User: The target is an SMI1/KNR4 family protein from Caulobacterales.

Target sequence: MTIENLKQQVAAPDAPFEAFEGPWEPIEAELRTPLPQDYKDFVRLYGNGYFMEFLGIYVPRTSNPNTRFERNAPLISRMFLEAAEEDDEELTYPFWPTPSGLISFGATDNGDMLFWRAQGHPDTWRVVIWDRGLQTFEALDCDLTDFLAGLATGDIQPEAFPGDLLVCDHLFQPHTEGAGEE

Starting minibinder: MRFIILARKISGGRWRFLVYDKEDDGLLVRVDVSKDGEATLYPPGYKRPATEEDKAEVLRLVRALYERLR

Structure prediction before any mutation:
Amino acid sequence: MTIENLKQQVAAPDAPFEAFEGPWEPIEAELRTPLPQDYKDFVRLYGNGYFMEFLGIYVPRTSNPNTRFERNAPLISRMFLEAAEEDDEELTYPFWPTPSGLISFGATDNGDMLFWRAQGHPDTWRVVIWDRGLQTFEALDCDLTDFLAGLATGDIQPEAFPGDLLVCDHLFQPHTEGAGEE
Amino acid sequence: MRFIILARKISGGRWRFLVYDKEDDGLLVRVDVSKDGEATLYPPGYKRPATEEDKAEVLRLVRALYERLR
């Protein structure tokens, strides 16, 4: 539930990279909803980086657009909605901007997508994972910080994730910048 | 330039490059580079498979970036 549980399992960096401290009003206006407090605390304390050498949590206003929350959350929703329309298929969940729809907060290095089910008060939102390999959704009964803490302890083992996540040198590592240019 | 690359150092002296296609706005391919400099390409993300021409260009860019970062 709280950032303190995560901090006990995964040390926050001394010098977080591209940490976001606000203002939150413009971000929340773009998403037309308040966002969870534990997410706000996470991006402030951990910044832009990657978790367990496998997944990243989007952060507002990052220089790299592929880690930028306010760019990716709407983009991912649009991609799912457009793909479903092209294939004439119904999605298992509603997607932002539909009320209570999925809002993406991150992705794995295998292309799995991490979402909140934006149902009810933001601090009660639950994690949903889209498994890219199987193209199926897995709903979890946890919020963001309990999800990350559970990954770090091994108490949460999503079907989409490799079984050896705990075989890593660093539970959290700030990003090192890199970009392809012409 | 068509690609955006997010690079990061991972355990064992390895590097990981997530390569995104700016025109498709999605993960195109993941490239892991070992401590010995050997590159391995992993399947693309959720949009469409990388072509052989894409893979060749991605490898060229990733190797150049790797030499700059290591």

Model: All structures and binding changes here are a model's predictions, not measurements.

User: The first candidate is R8W. Binder R8, in strand 1, rests against target Y50 and forms a salt bridge with target D109. What happens?

Model: The predicted effect is negative, so the start remains the reference, the best design so far. The model cannot place this candidate reliably. Tryptophan is bulky and uncharged, and probably cannot stand in for arginine beside an acid.

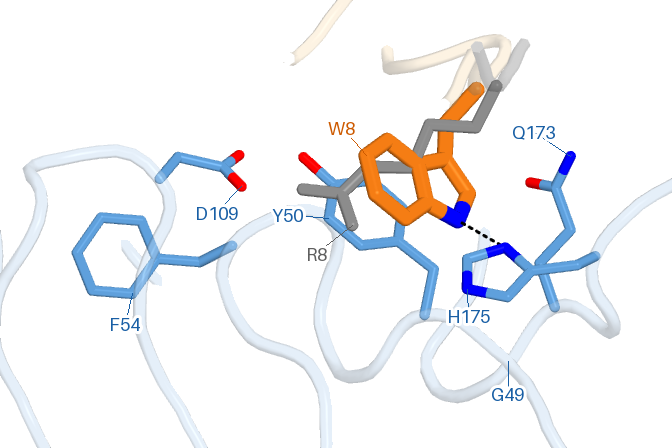
R8W near target Y50 and D109, with the old side chain gray, the new one orange and target residues blue. In every panel, a dashed line is a polar contact in that particular model; some don't hold up in repeat predictions, and the text doesn't count them.

User: What about I10V with S11L? Binder I10 touches target Y50 and E53, while S11 hydrogen-bonds to target E53 and contacts D169.

Model: The pair is predicted to be damaging and is dropped. No dependable pose emerges. Losing serine's hydroxyl may matter, but this candidate cannot separate the replacements.

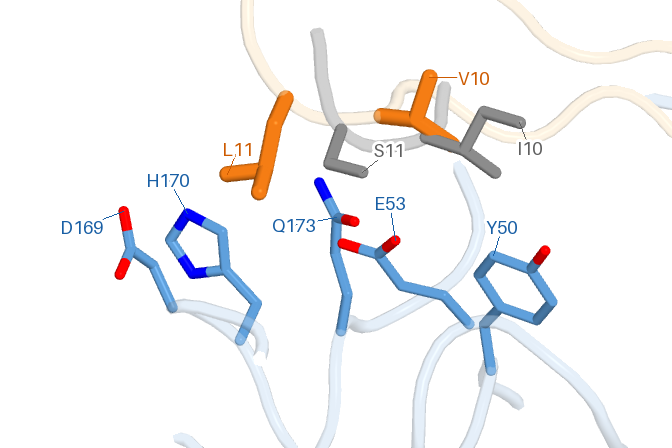
I10V and S11L near target Y50, E53 and D169.

User: And I4V, where the strand 1 isoleucine leans on target P65?

Model: It is predicted to be tolerated, without displacing the reference. Valine only grazes target N64 and N66, suggesting that the proline contact contributes little.

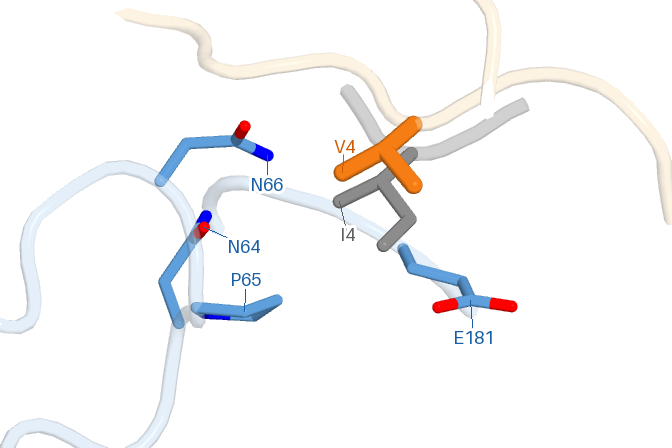
I4V beside target N64, P65 and N66.

User: Binder R16, in strand 2, hydrogen-bonds to the backbone of target E53 and makes a salt bridge with target D109. How does R16L fare?

Model: This candidate is less likely to bind, by the model, and is set aside. Its placement is uncertain, but leucine can make neither polar interaction, a plausible cause.

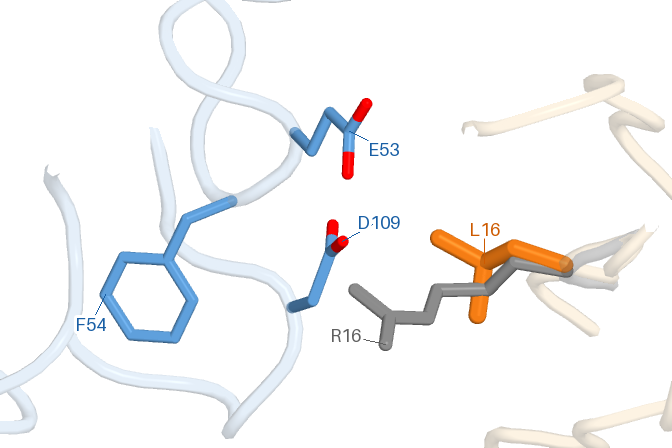
R16L laid onto the earlier pose, near target E53 and D109.

User: Y46A shortens a binder loop residue that lies against target M79, M113 and W130. What follows?

Model: The predicted effect is neutral, and the reference stays. Alanine has no lasting target contact, and the binder sits differently. That shift makes it hard to judge what tyrosine contributes in the original pose.

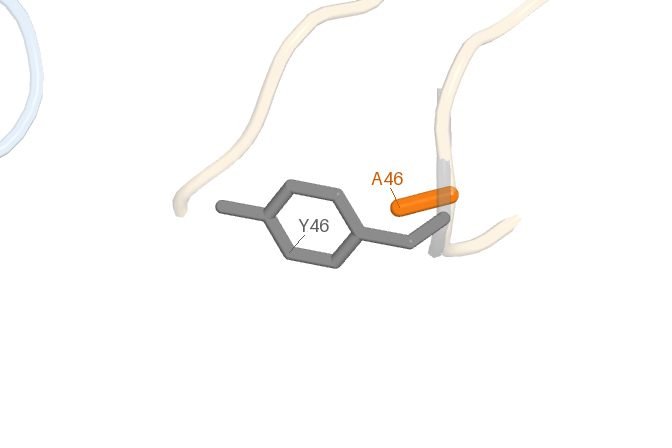
Y46A, with the old binder laid onto the new pose.

User: Next are M1S and I4S together. Binder M1 brushes target E182, and I4 sits against target P65.

Model: The predicted effect is strongly positive, and this becomes the reference. S1 still only brushes E182, while S4 hydrogen-bonds to target N66. Binder I5 gains a backbone hydrogen bond to target N64, and binder A7 and Y46 reach target A179 and R132, respectively. A small polar residue may let strand 1 settle against the asparagine-rich loop, though neither replacement can take sole credit.

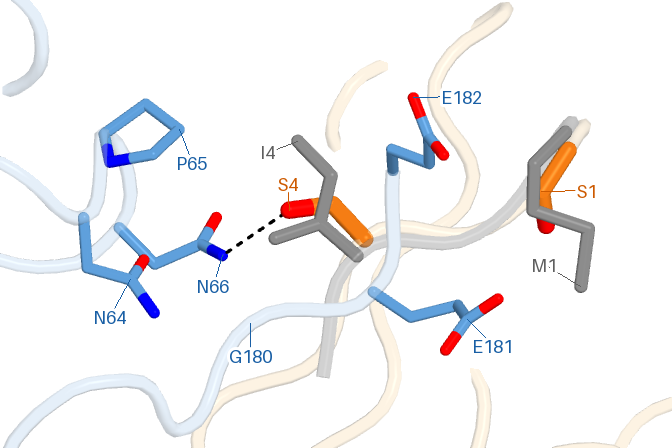
M1S and I4S near target N64, P65, N66 and E182.

User: What of W15R? This strand 2 tryptophan has no consistent contact with the target.

Model: It is predicted to be harmless, but is not carried forward. Arginine finds no partner either, and binder L69 loses its contact with target A179 at no evident cost.

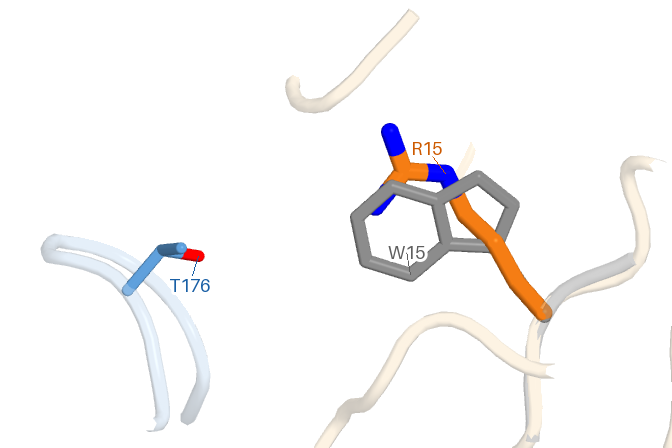
W15R near target T176.

User: Suppose S4T comes with R14S. Binder S4 hydrogen-bonds to target N66, and R14, in strand 2, skims target E53.

Model: Together they are predicted to be harmful, so neither stays. T4 preserves the hydrogen bond, while S14 has no stable contact. Binder K47 gains target M79, but binder S11 and L69 lose target D169 and A179. Either threonine's extra methyl or the missing charge near E53 could be responsible.

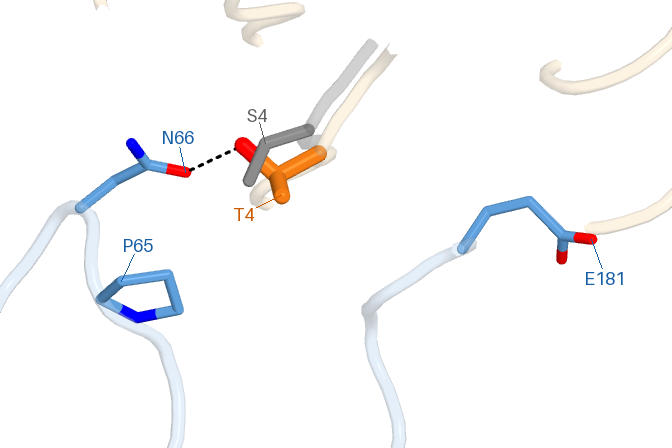
S4T beside target P65, N66 and E181.

User: How about R8V? In this reference, binder R8 lies against target Y50 and H175 and pairs with D109.

Model: By the model, this candidate is far less likely to bind, and R8 is retained. Valine still touches both rings but cannot form the salt bridge. Elsewhere, binder K47 meets target M79 and binder L69 leaves target A179. Taken with R8W, this suggests that position 8 needs arginine's charge and reach.

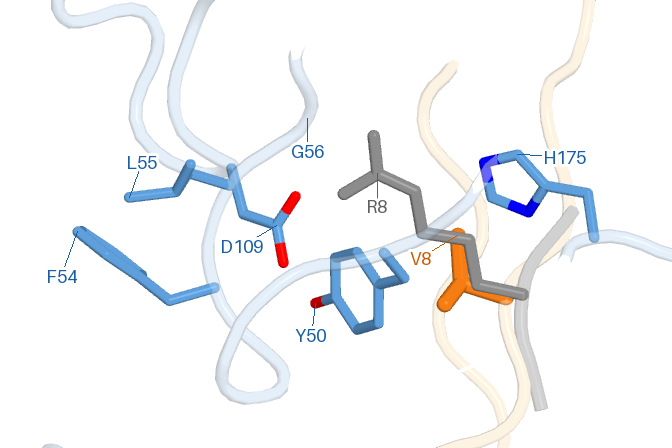
R8V among target Y50, D109 and H175.

User: Now L27R with L69H. Binder L27, in strand 3, lightly touches target D109 and G111, and L69, in the helix, rests on target A179.

Model: The predicted effect is negative, leaving the reference unchanged. R27 finds no steady partner, and H69 hardly reaches A179. Binder D25 loses its salt bridge to target R71, and binder Y46 loses target M113 and R132. The disturbance seems to spread, though its source is not isolated.

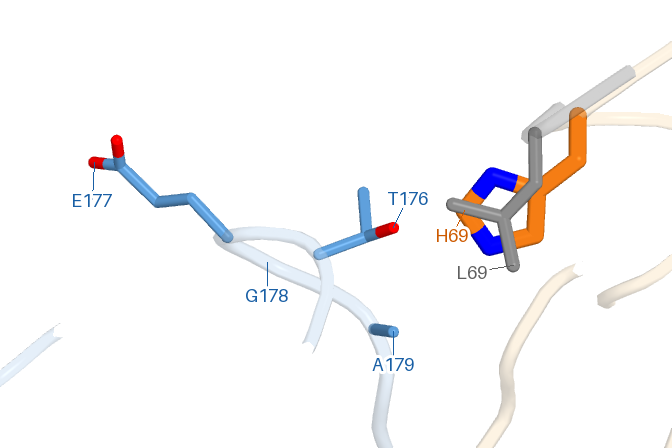
L69H near target T176 and A179.

User: What does G26L do? This strand 3 glycine makes only glancing contact with target M79.

Model: It is predicted to be advantageous and joins the reference. Leucine nestles against target L75 and M79, and binder D25 adds packing against target R71. The likely benefit is that leucine covers a hydrophobic patch on the target helix that glycine leaves open.

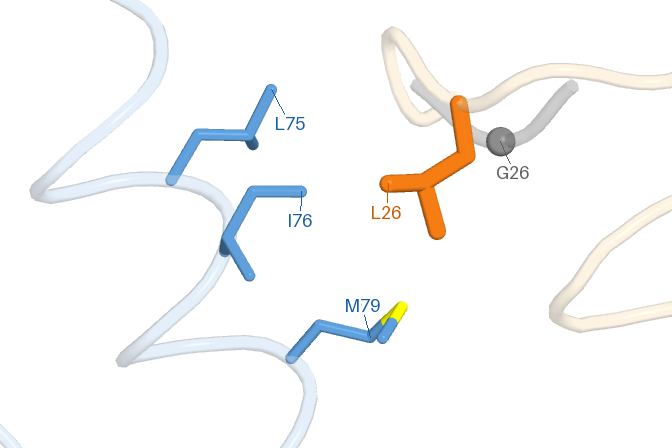
G26L beside target L75, I76 and M79.

User: Next door, binder D25 touches target R71 and L75, forming a salt bridge with the arginine. What about D25G?

Model: The replacement is predicted to be tolerated, though D25 stays. Glycine has only faint contact with either residue. The bridge may be worth little because water competes for the charges.

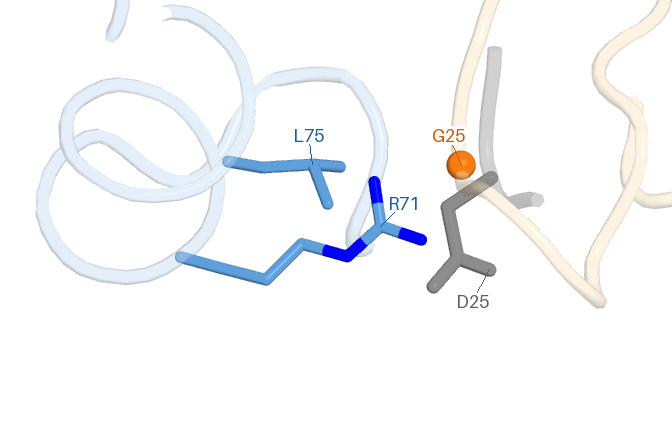
D25G near target R71 and L75.

User: And I10V alone, with binder I10 now resting on target E53?

Model: The model finds it about as likely to bind, so the reference holds. Valine maintains the E53 contact. This points toward S11L as the problem in the earlier pair, although the surrounding design differs.

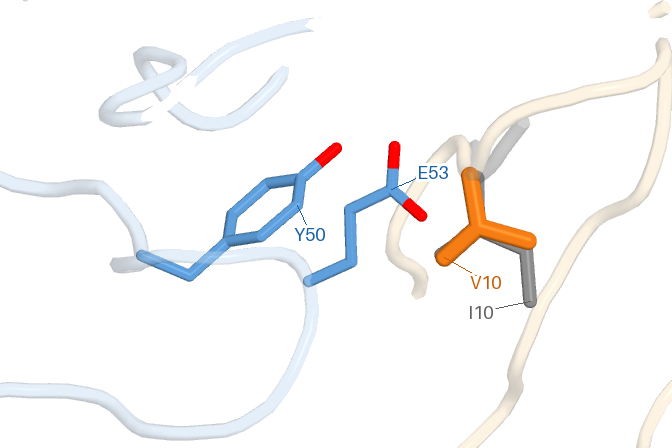
I10V beside target Y50 and E53.

User: Binder P43, in strand 4, just reaches target R132. How does P43Q compare?

Model: It is predicted to be harmless and is not adopted. Glutamine makes no persistent contact. Binder L6 gains target N64 and binder L27 gains target N110 and G111, while binder D25 and Y46 lose some packing. These shifts may offset each other.

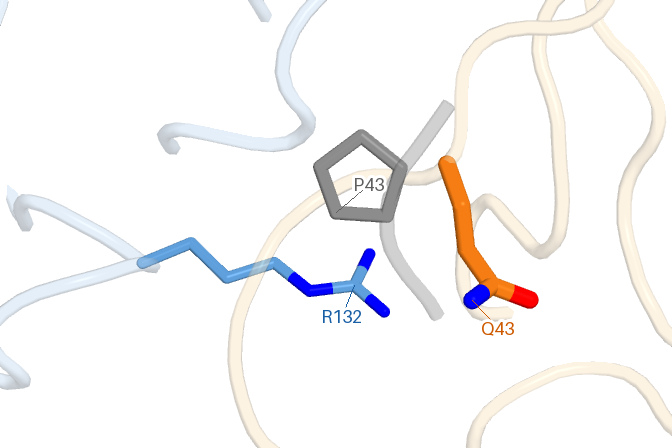
P43Q near target R132.

User: What about L6P? The strand 1 leucine sits against target T67 and H175.

Model: It is predicted to be severely damaging, so L6 remains. Proline loses those contacts, and hydrogen bonds from binder S4, I5 and K9 to target N66, N64 and Y50, respectively, disappear. With its constrained ring and no backbone NH, proline probably distorts the strand well beyond its own position.

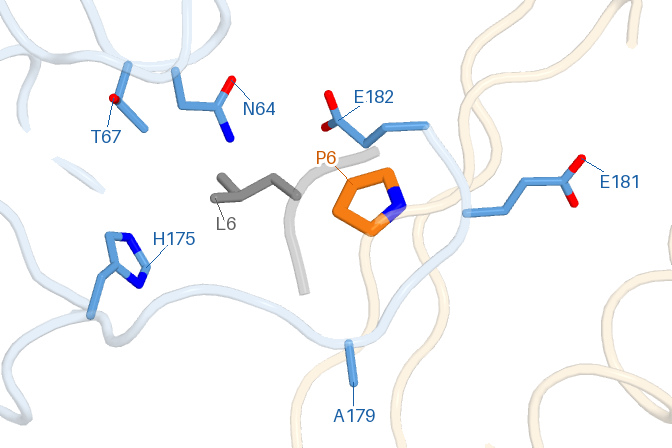
L6P near target N64, T67 and H175.

User: R16K changes the binder arginine that engages target D109 and the backbone of target E53. What is the result?

Model: The candidate is less likely to bind, according to the model, and is dropped. Lysine keeps the same interactions, so local contacts do not explain this. Binder R30 gains a hydrogen bond to the D109 backbone, while binder K9 loses its bond to target Y50. Since leucine also fares poorly, arginine's shape may matter along with its charge.

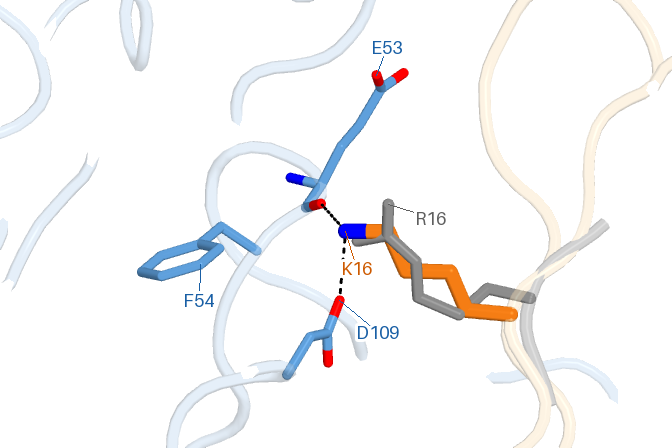
R16K beside target E53, F54 and D109.

User: In a binder loop, P44 makes a backbone hydrogen bond to target R132. What does P44I bring?

Model: It is predicted to be helpful and is carried into the reference. Isoleucine lies against target N110 and R132, and binder K47 gains a salt bridge with target E82. Added packing and a freer loop may outweigh the losses, which include binder I5's bond to target N64 and binder D25's packing on target R71.

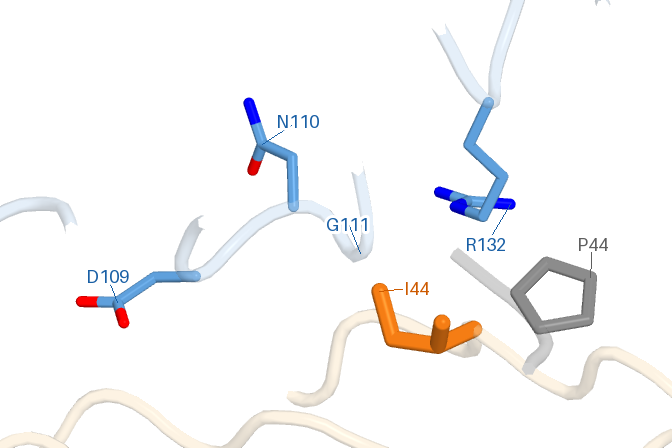
P44I near target N110 and R132.

User: How does D25G fare in this reference, where binder D25 still pairs with target R71?

Model: The predicted effect is again neutral, and D25 is kept. Glycine merely skirts target R71, N72 and L75, reinforcing the inference that this bridge is dispensable.

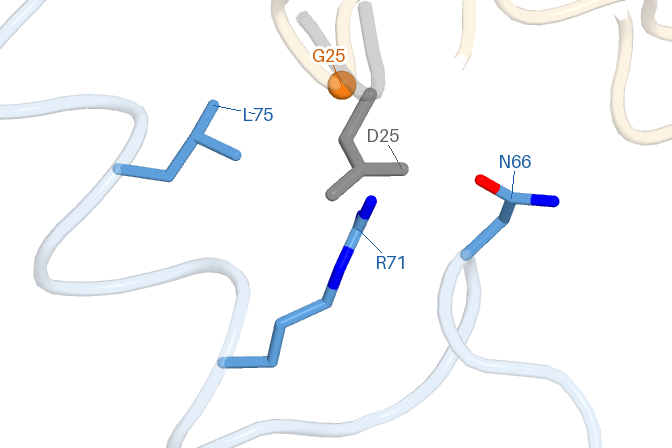
D25G near target N66, R71 and L75.

User: Which design is best overall?

Model: The one carrying M1S, I4S, G26L and P44I, which by the model is far more likely to bind than the start and has a confidently predicted interface.

Its sequence: SRFSILARKISGGRWRFLVYDKEDDLLLVRVDVSKDGEATLYPIGYKRPATEEDKAEVLRLVRALYERLR

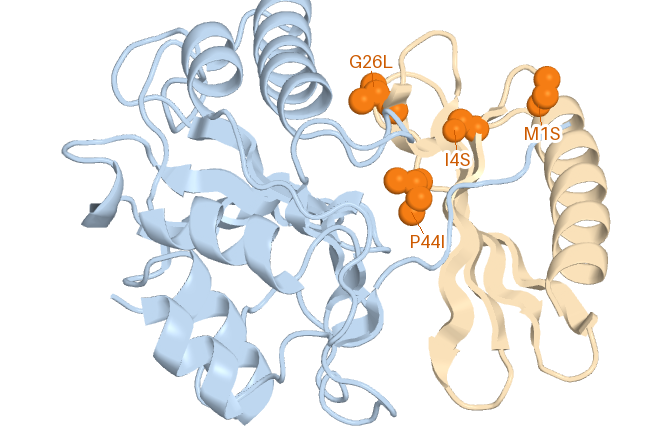
The whole complex, with the target pale blue, the binder pale orange and the side chains from M1S, I4S, G26L and P44I as orange spheres.

User: What does this target want from a binder?

Model: The predictions favor arginines at binder positions 8 and 16, both paired with target D109, and an undistorted strand 1. Along that strand, L6 fits against target T67 and H175, K9's backbone bonds to target Y50, and serines at 4 and 11 bond to target N66 and E53, though evidence for the serines comes from paired replacements. Hydrophobic side chains are favored at binder 26, against target L75 and M79, and at 44, against target N110 and R132.

Binder positions 10, 15, 25 and 43 appear more forgiving, while Y46A is tolerated with a changed pose. The predictions argue against proline at 6, hydrophobic replacements at 8 or 16, and even lysine at 16.